The starting design was a 64-residue, three-helix minibinder, modelled against a bacterial methylated-DNA-[protein]-cysteine S-methyltransferase DNA binding domain-containing protein. It sat with its first and third helices against a target helix and the loop that follows it.

Target sequence: MNELYARIYDLIRHIPPGRVATYGDIGAWAGCGARTVGYALAALRGRMEPPVPWQRVINADGACSLGEEQQRFLEEEGVVFGPDGRTDLAFFSWDGP

Starting design: MAETREERAQREKLEHMAKMWGISDEEYQAALAQFSEHMARHPGDNPIRVFRDIVERVRAEAAQ

This is the structural model for those sequences.
Amino acid sequence: MNELYARIYDLIRHIPPGRVATYGDIGAWAGCGARTVGYALAALRGRMEPPVPWQRVINADGACSLGEEQQRFLEEEGVVFGPDGRTDLAFFSWDGP
Amino acid sequence: MAETREERAQREKLEHMAKMWGISDEEYQAALAQFSEHMARHPGDNPIRVFRDIVERVRAEAAQ
Repeated sequence: MNELYARIYDLIRHIPPGRVATYGDIGAWAGCGARTVGYALAALRGRMEPPVPWQRVINADGACSLGEEQQRFLEEEGVVFGPDGRTDLAFFSWDGP
Repeated sequence: MAETREERAQREKLEHMAKMWGISDEEYQAALAQFSEHMARHPGDNPIRVFRDIVERVRAEAAQ
């Protein structure tokens, strides 16, 4: 269990600033379902070294689901959002490891 | 005076945002003018958030 979470966190650390990945993308790369990625992010406590840029994980609709400040953090990295609170996954998705 | 890589990347993101919001060229130019004024007064503010707030306002005003 914690070895899978460690893989999930490490994959997320590789997402460059200004790019995003969906729960499903991370899950496919880590060998688990999207819900498990969600559980791993919910289990994230305090800062880890190296830090886990959890804000870069968004849902398949292009929307934020991890708190009100997630969109602001992504905007600080240069991700833009439309009027429905969704980003353009074709433009901002990370291609993967 | 050449545009830096960072300035070009920012400009391209603002243009992309304008397309996502569906604003006209005239609305976009109005938003850019307000953006420039805001950033001159508040250079530490986040430009993506600032531009989004302006575009939302300009779009809402145009819809009246």

On binder helix 1, Lys13 lay against target Gly78, His16 hydrogen-bonded to Asp88 and touched Phe91, Met17 rested on Val80, and Met20 spread across Val80, Phe81, Gly82, Thr87 and Asp88. Binder Trp21 hydrogen-bonded to the target's Phe81 backbone and covered Gly82 and Pro83. From a binder loop, Asn46 met target Glu76. On binder helix 3, Ile48 sat against target Glu75, Gly78 and Val80, Arg52 formed a salt bridge with Glu75, and Arg59 reached Pro83.

Each variant was built on the best design so far, called the current lead, and compared with it. All structures and outcomes were computed, and none was measured experimentally.

With the starting design as the baseline, Lys13Asn and Trp21Leu together sharply lowered predicted affinity. The variant could not be placed reliably on the target, so its new contacts were unknown. Leucine lacks both the broad ring that Trp21 laid over target Gly82 and Pro83 and the ring NH that can bond to the Phe81 backbone. That loss was a plausible cause, although this variant alone could not separate the swaps.

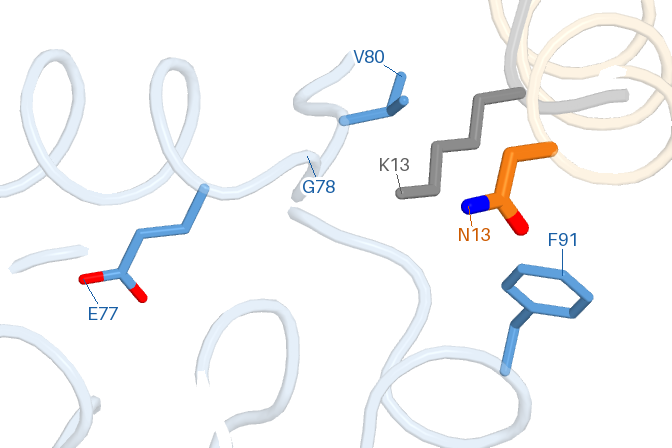
Lys13Asn is shown near target Glu77, Gly78, Val80 and Phe91, with the old side chain gray, the new one orange and the target's residues blue. Only one of the repeated predictions is pictured each time, with dashes for its possible hydrogen bonds; the discussion ignores those that don't recur across predictions.

The binder with Ile48Val and Arg59Pro was predicted to be a much weaker hit than the starting design. Val48 still met target Glu75, Gly78 and Val80, whereas Pro59 gave up the contact with Pro83. The smaller valine may have filled its site less well, and proline, which has no backbone NH, may have disturbed helix 3.

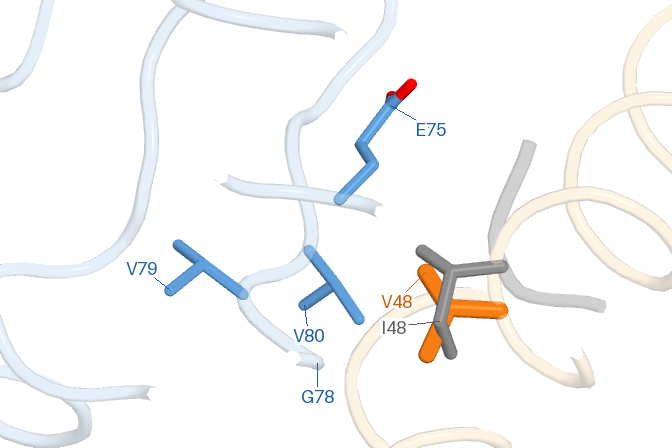
Ile48Val is shown with target Glu75, Gly78, Val79 and Val80.

With Lys13Asn alone in place, the binder outperformed the starting design in the predictions and became the current lead. Where lysine had simply rested against target Gly78, Asn13 hydrogen-bonded to that residue's backbone and also touched Phe92. A short amide appeared well suited to the backbone that glycine leaves accessible. The result also pointed to Trp21Leu as the damaging swap in the first variant.

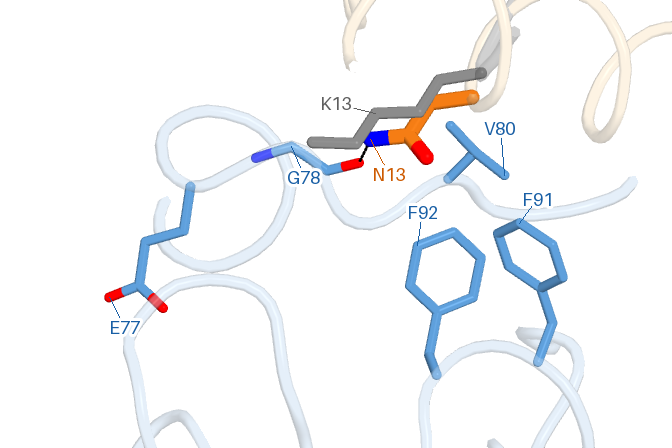
Lys13Asn is shown with target Glu77, Gly78, Val80, Phe91 and Phe92.

Relative to the current lead, Asn13Met with Ile48Lys greatly reduced computed affinity. No dependable bound arrangement emerged. Methionine could not reproduce the hydrogen bond from Asn13 to target Gly78, and lysine brought a charge to the site where Ile48 had lain against Gly78 and Val80. Either change could have been responsible.

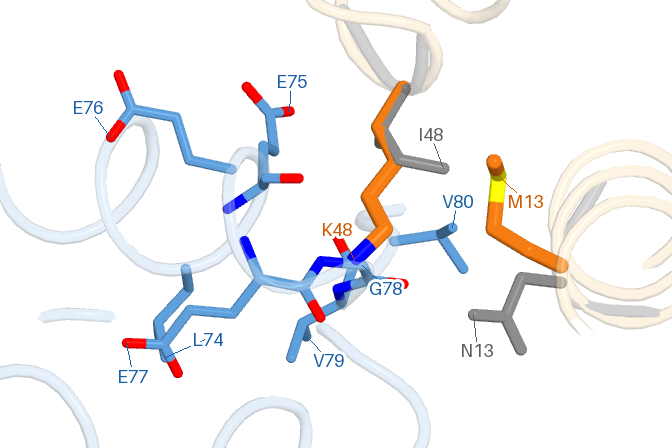
Ile48Lys and Asn13Met are overlaid on the earlier design's pose, beside target residues Leu74 through Val80.

The binder carrying Ser36Ala was modelled as a hit comparable to the current lead, and the swap was not kept. Neither serine nor alanine at this helix 2 position made a lasting contact with the target, which was consistent with the neutral result.

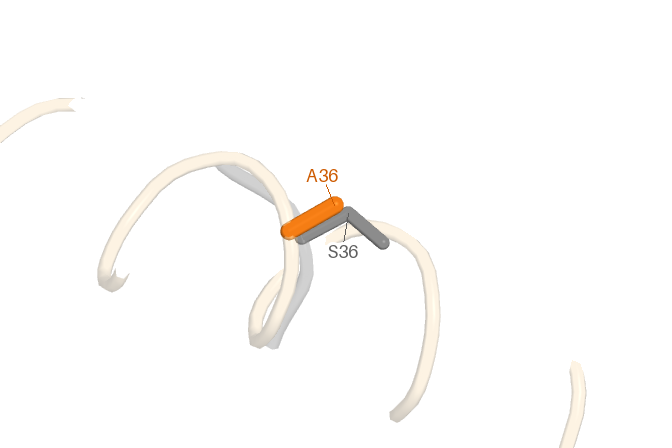
Ser36Ala is shown with no target residue close enough to be drawn.

With Trp21Tyr in place, the binder was predicted to fall far short of the current lead. Tyr21 still covered target Gly82 and Pro83, but the hydrogen bond to the Phe81 backbone disappeared, and a contact gained between binder Met20 and target Val80 did not compensate. This single swap suggested that an aromatic ring was not enough, and that the site favored the size of the indole and the placement of its NH.

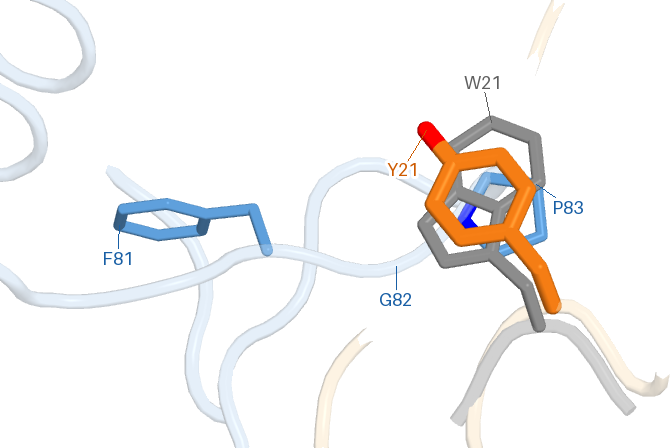
Trp21Tyr is shown with target Phe81, Gly82 and Pro83.

Against the current lead, His16Asn with Trp21Gln caused a large drop in predicted affinity. The variant had no trustworthy position on the target. In the lead, His16 had bonded to target Asp88 and leaned on Phe91, while Trp21 had engaged Phe81 through Pro83. Both replacements can form hydrogen bonds, but they probably lacked the shape and surface of the rings they replaced.

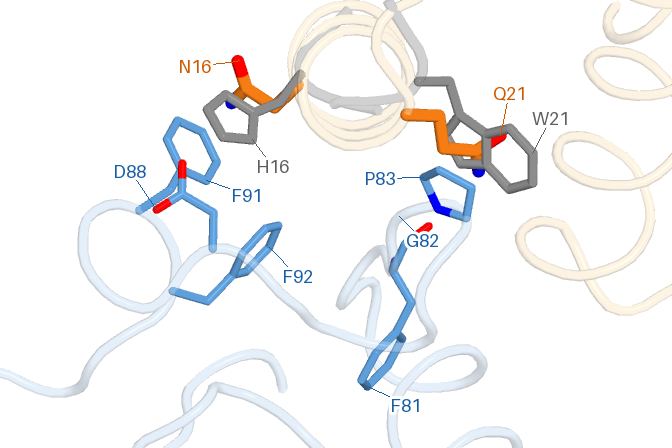
His16Asn and Trp21Gln are overlaid on the earlier design's pose, near target Phe81, Gly82, Pro83, Asp88, Phe91 and Phe92.

The binder with Trp21Phe and Asn46Leu was computed to be a far weaker hit than the current lead. Phe21 stayed over target Gly82 and Pro83 without bonding to Phe81, and Leu46 touched Glu75 as well as Glu76. Binder Arg49 also came close to target Arg72, pairing like charges. The missing hydrogen bond echoed the tyrosine variant, although the leucine or the charge repulsion may have contributed.

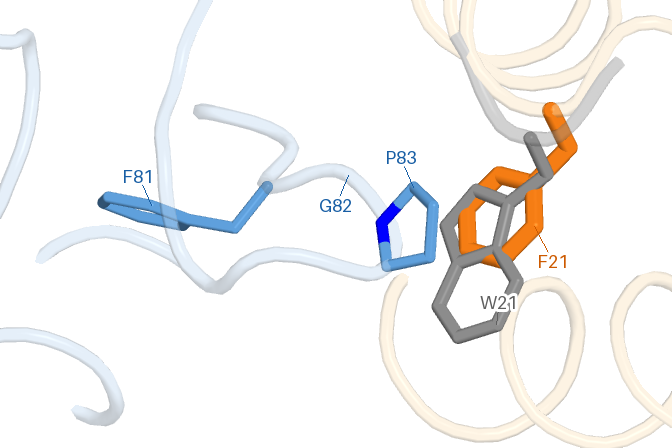
Trp21Phe is shown with target Phe81, Gly82 and Pro83.

With Arg52Lys in place, the modelled binder underperformed the current lead by a wide margin. Lys52 preserved the salt bridge to target Glu75, while binder Arg49 again approached target Arg72. A positive charge alone therefore seemed insufficient at position 52. Arginine's longer reach and flat guanidinium group may have held the carboxylate in a geometry that lysine could not match.

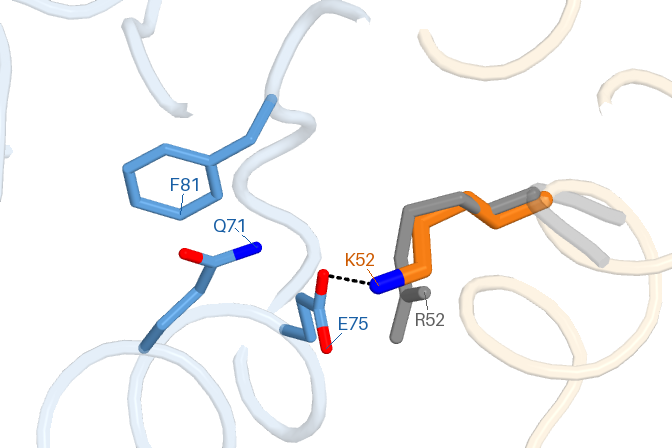
Arg52Lys is shown with target Gln71, Glu75 and Phe81.

With the current lead as the baseline, Asn13Val steeply lowered expected affinity. How the variant sat on the target could not be established. Valine's side chain cannot make the hydrogen bond that Asn13 offered to target Gly78, and its branching near the backbone is less favorable in a helix than many nonpolar alternatives. The lost bond was the more direct candidate explanation.

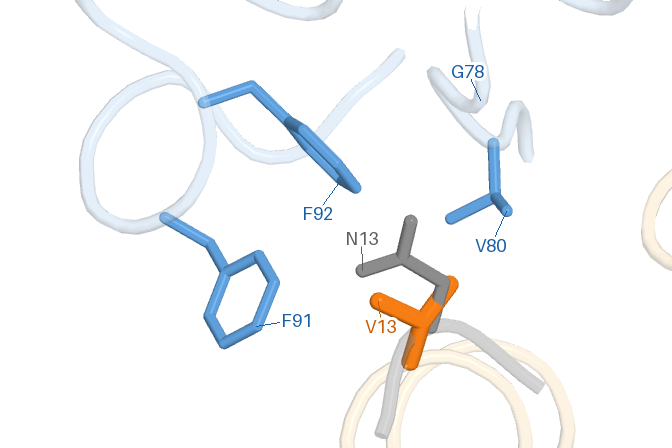
Asn13Val is shown with target Gly78, Val80, Phe91 and Phe92.

The binder with Ala30Glu and Asn46Ala was predicted to be a stronger hit than the current lead, and both swaps were carried forward. Position 30, on helix 2, had no persistent target contact before or after, and Ala46 only grazed target Glu76, on which asparagine had rested. These contacts did not explain the gain, and neither swap could be credited alone.

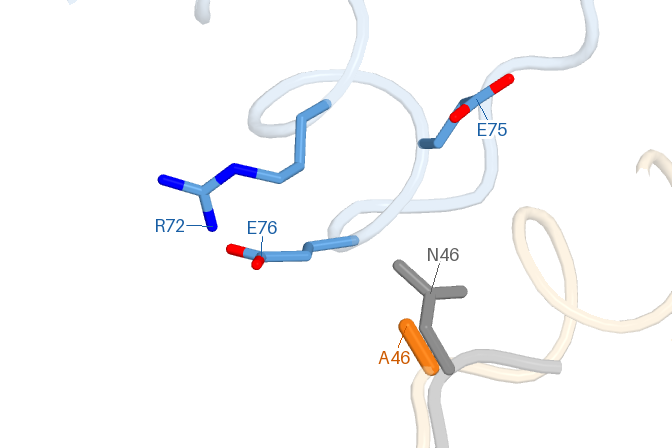
Asn46Ala is shown with target Arg72, Glu75 and Glu76.

With Ile48Leu and Arg49Gly in place, the binder fell far behind the new lead in the predictions. Leu48 kept target Glu75 and Gly78 but lost Val80, and position 49 only brushed Glu75 in either form. Binder Asn13 lost target Phe92, while both it and Met20 gained contact with Val80. Leucine's different branching may have shifted the fit, and the flexible glycine may have loosened helix 3.

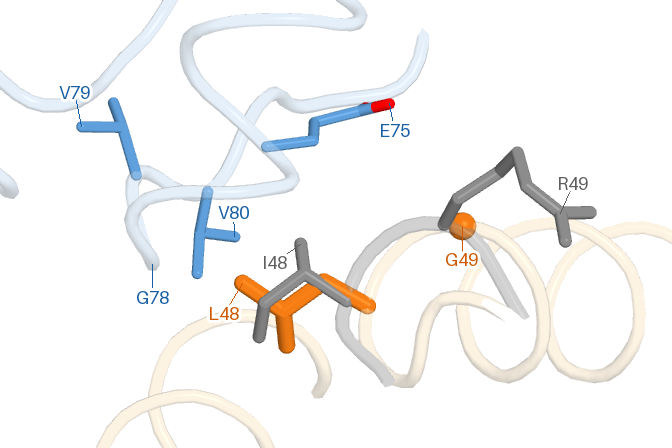
Ile48Leu and Arg49Gly are shown with target Glu75, Gly78, Val79 and Val80.

Compared with the current lead, Met20Arg lowered predicted affinity. Methionine had lain across target Phe81, Gly82, Thr87 and Asp88. Arginine retained only Gly82 from that set, adding a salt bridge to Asp84 and a hydrogen bond to the Arg86 backbone, while binder His16 lost its bond to target Asp88. The new polar interactions apparently did not repay the loss of close packing and of the neighboring bond.

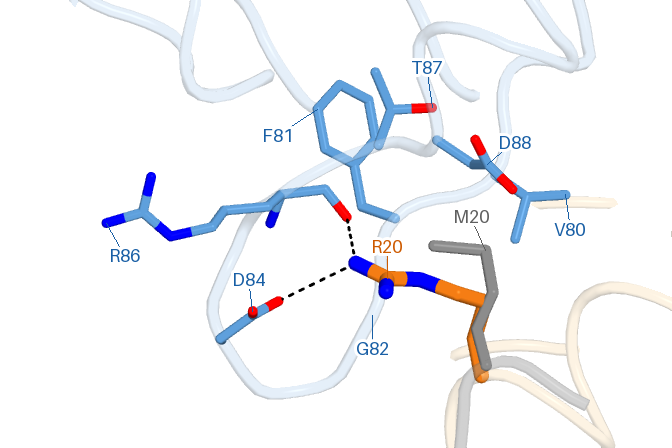
Met20Arg is shown with target Val80, Phe81, Gly82, Asp84, Arg86, Thr87 and Asp88.

The binder with Asn13Ile and Met17Leu was modelled as a much weaker hit than the current lead. Leu17 stayed on target Val80, as methionine had, but Ile13 merely skimmed Gly78 and Val80, without the backbone bond or the Phe92 contact. This fitted the other nonpolar replacements of Asn13, although a cost from Met17Leu could not be excluded.

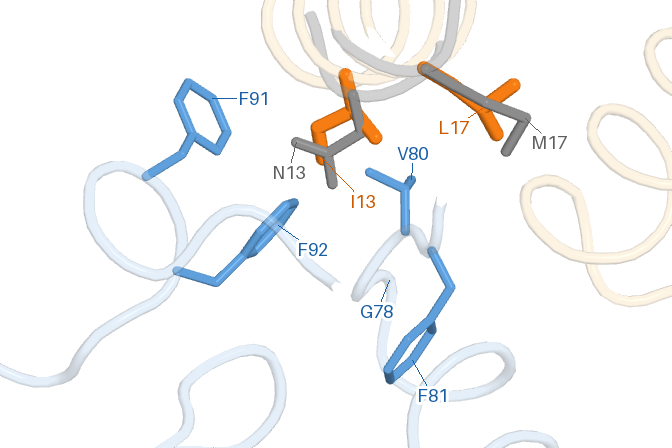
Asn13Ile and Met17Leu are shown with target Gly78, Val80, Phe81, Phe91 and Phe92.

With Arg52Lys and Asp53Glu in place, the binder was computed to perform far worse than the current lead. Lys52 still lay against target Glu75 and formed the salt bridge, position 53 had no stable target contact in either form, and binder Met20 gained target Val80. The contacts offered no clear cause, but the outcome agreed with that of Arg52Lys alone.

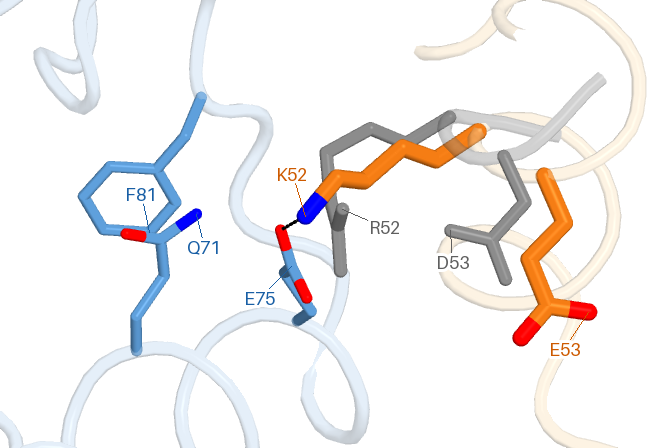
Arg52Lys and Asp53Glu are shown with target Gln71, Glu75 and Phe81.

Relative to the current lead, Arg49Ile raised predicted affinity, and this variant became the lead. Arginine had scarcely reached target Glu75, whereas Ile49 settled against it. Binder Arg52 stopped packing against Glu75 but kept its salt bridge. Isoleucine probably suited the nonpolar stem of the glutamate, and it also removed a positive charge that had approached target Arg72 in some earlier variants.

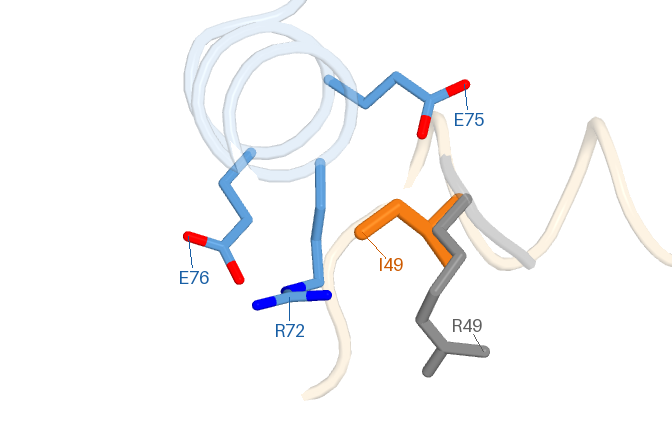
Arg49Ile is shown with target Arg72, Glu75 and Glu76.

The binder with Ala2Pro and Ser24Thr was predicted to be a hit on a par with the current lead, and neither swap was retained. Both positions lay in binder loops and made no sustained contact with the target before or after, which probably explained the tolerance.

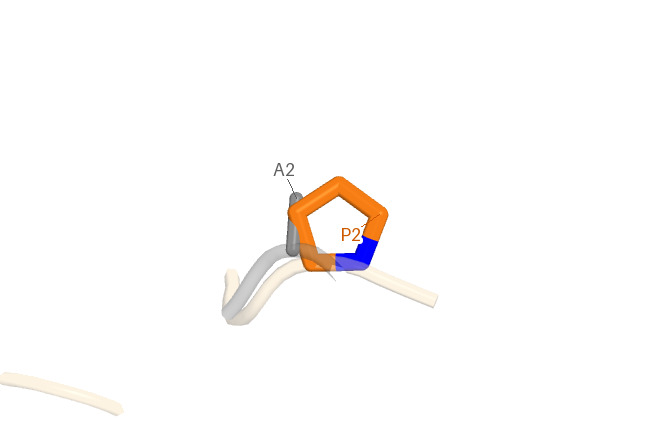
Ala2Pro is shown with no target residue near enough to be drawn.

With Arg59Leu in place, the modelled binder roughly matched the current lead, which stayed unchanged. Leu59 lost the contact that arginine had made with target Pro83, so that contact appeared dispensable. The earlier loss with Ile48Val and Arg59Pro was therefore more likely due to the valine, or to proline's effect on the helix, than to the missing arginine.

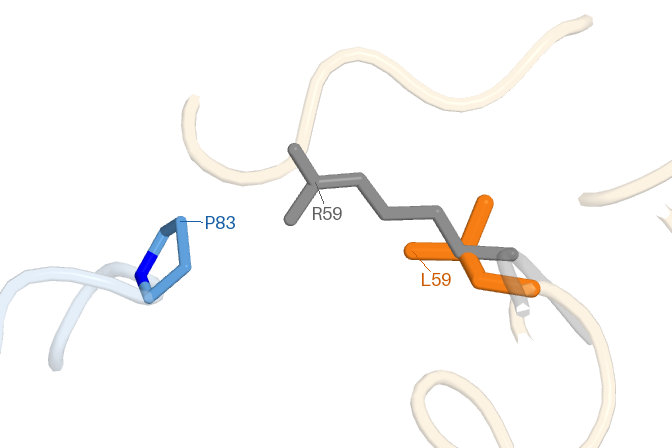
Arg59Leu is shown with target Pro83.

Against the current lead, Trp21Tyr with Gln34Leu reduced computed affinity. Tyr21 again covered target Gly82 and Pro83 without bonding to the Phe81 backbone, and position 34 on helix 2 had no lasting target contact in either form. Binder Met20 lost target Asp88, while Arg52 regained its packing against Glu75. The drop was smaller than with Trp21Tyr alone, but the lead had also changed, so the difference could not be assigned to Gln34Leu.

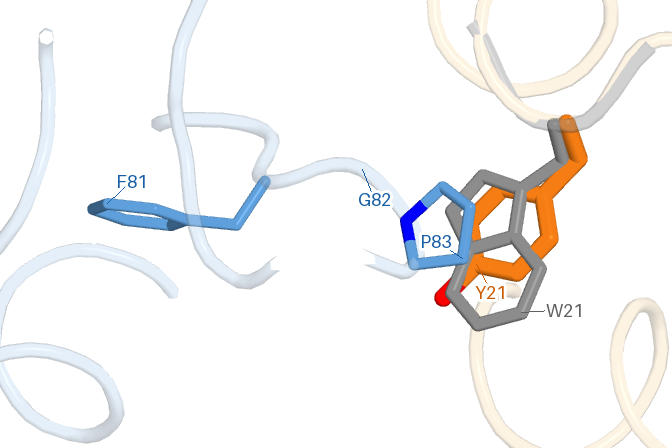
Trp21Tyr is shown beside target Phe81, Gly82 and Pro83.

The best design overall carried Lys13Asn, Ala30Glu, Asn46Ala and Arg49Ile. It was predicted to be far better than the starting design, and its interface was modelled with confidence.

Final design: MAETREERAQRENLEHMAKMWGISDEEYQEALAQFSEHMARHPGDAPIIVFRDIVERVRAEAAQ

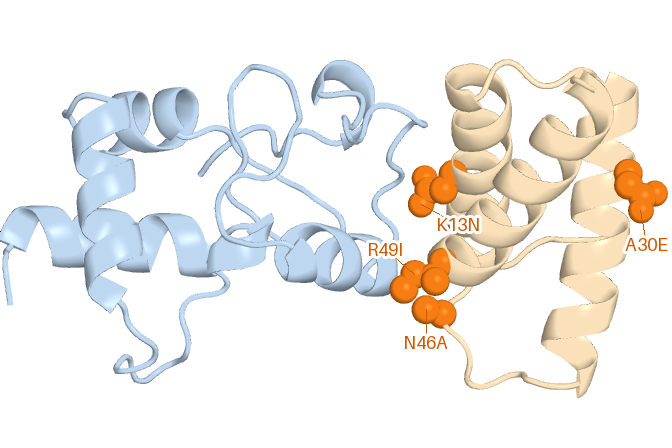
The whole final complex is shown with the target pale blue, the binder pale orange and the side chains that differ from the start as orange spheres.

Taken together, the predictions favored a binder that hydrogen-bonded to the backbone of the target loop and surrounded those bonds with close packing. On binder helix 1, this meant asparagine at position 13 for target Gly78 and tryptophan at position 21 for Phe81, Gly82 and Pro83. Flexible, nonpolar methionine was preferred to arginine at position 20. Binder His16 against target Asp88 and Phe91, and Met17 against Val80, completed that face, although neither was changed in isolation.

On binder helix 3, the predictions favored Ile49 against target Glu75 and arginine at position 52 for the salt bridge. Ile48 was best retained over target Glu75, Gly78 and Val80, with the caveat that its replacements always came with another swap. A small Ala46 and an acidic Glu30 were favored as a pair, while positions 2, 24 and 36 tolerated the swaps tried and position 59 accepted leucine. The predictions argued against nonpolar residues at position 13, any of the tested replacements for Trp21, arginine at position 20 and lysine at position 52, and less directly against proline or glycine within helix 3.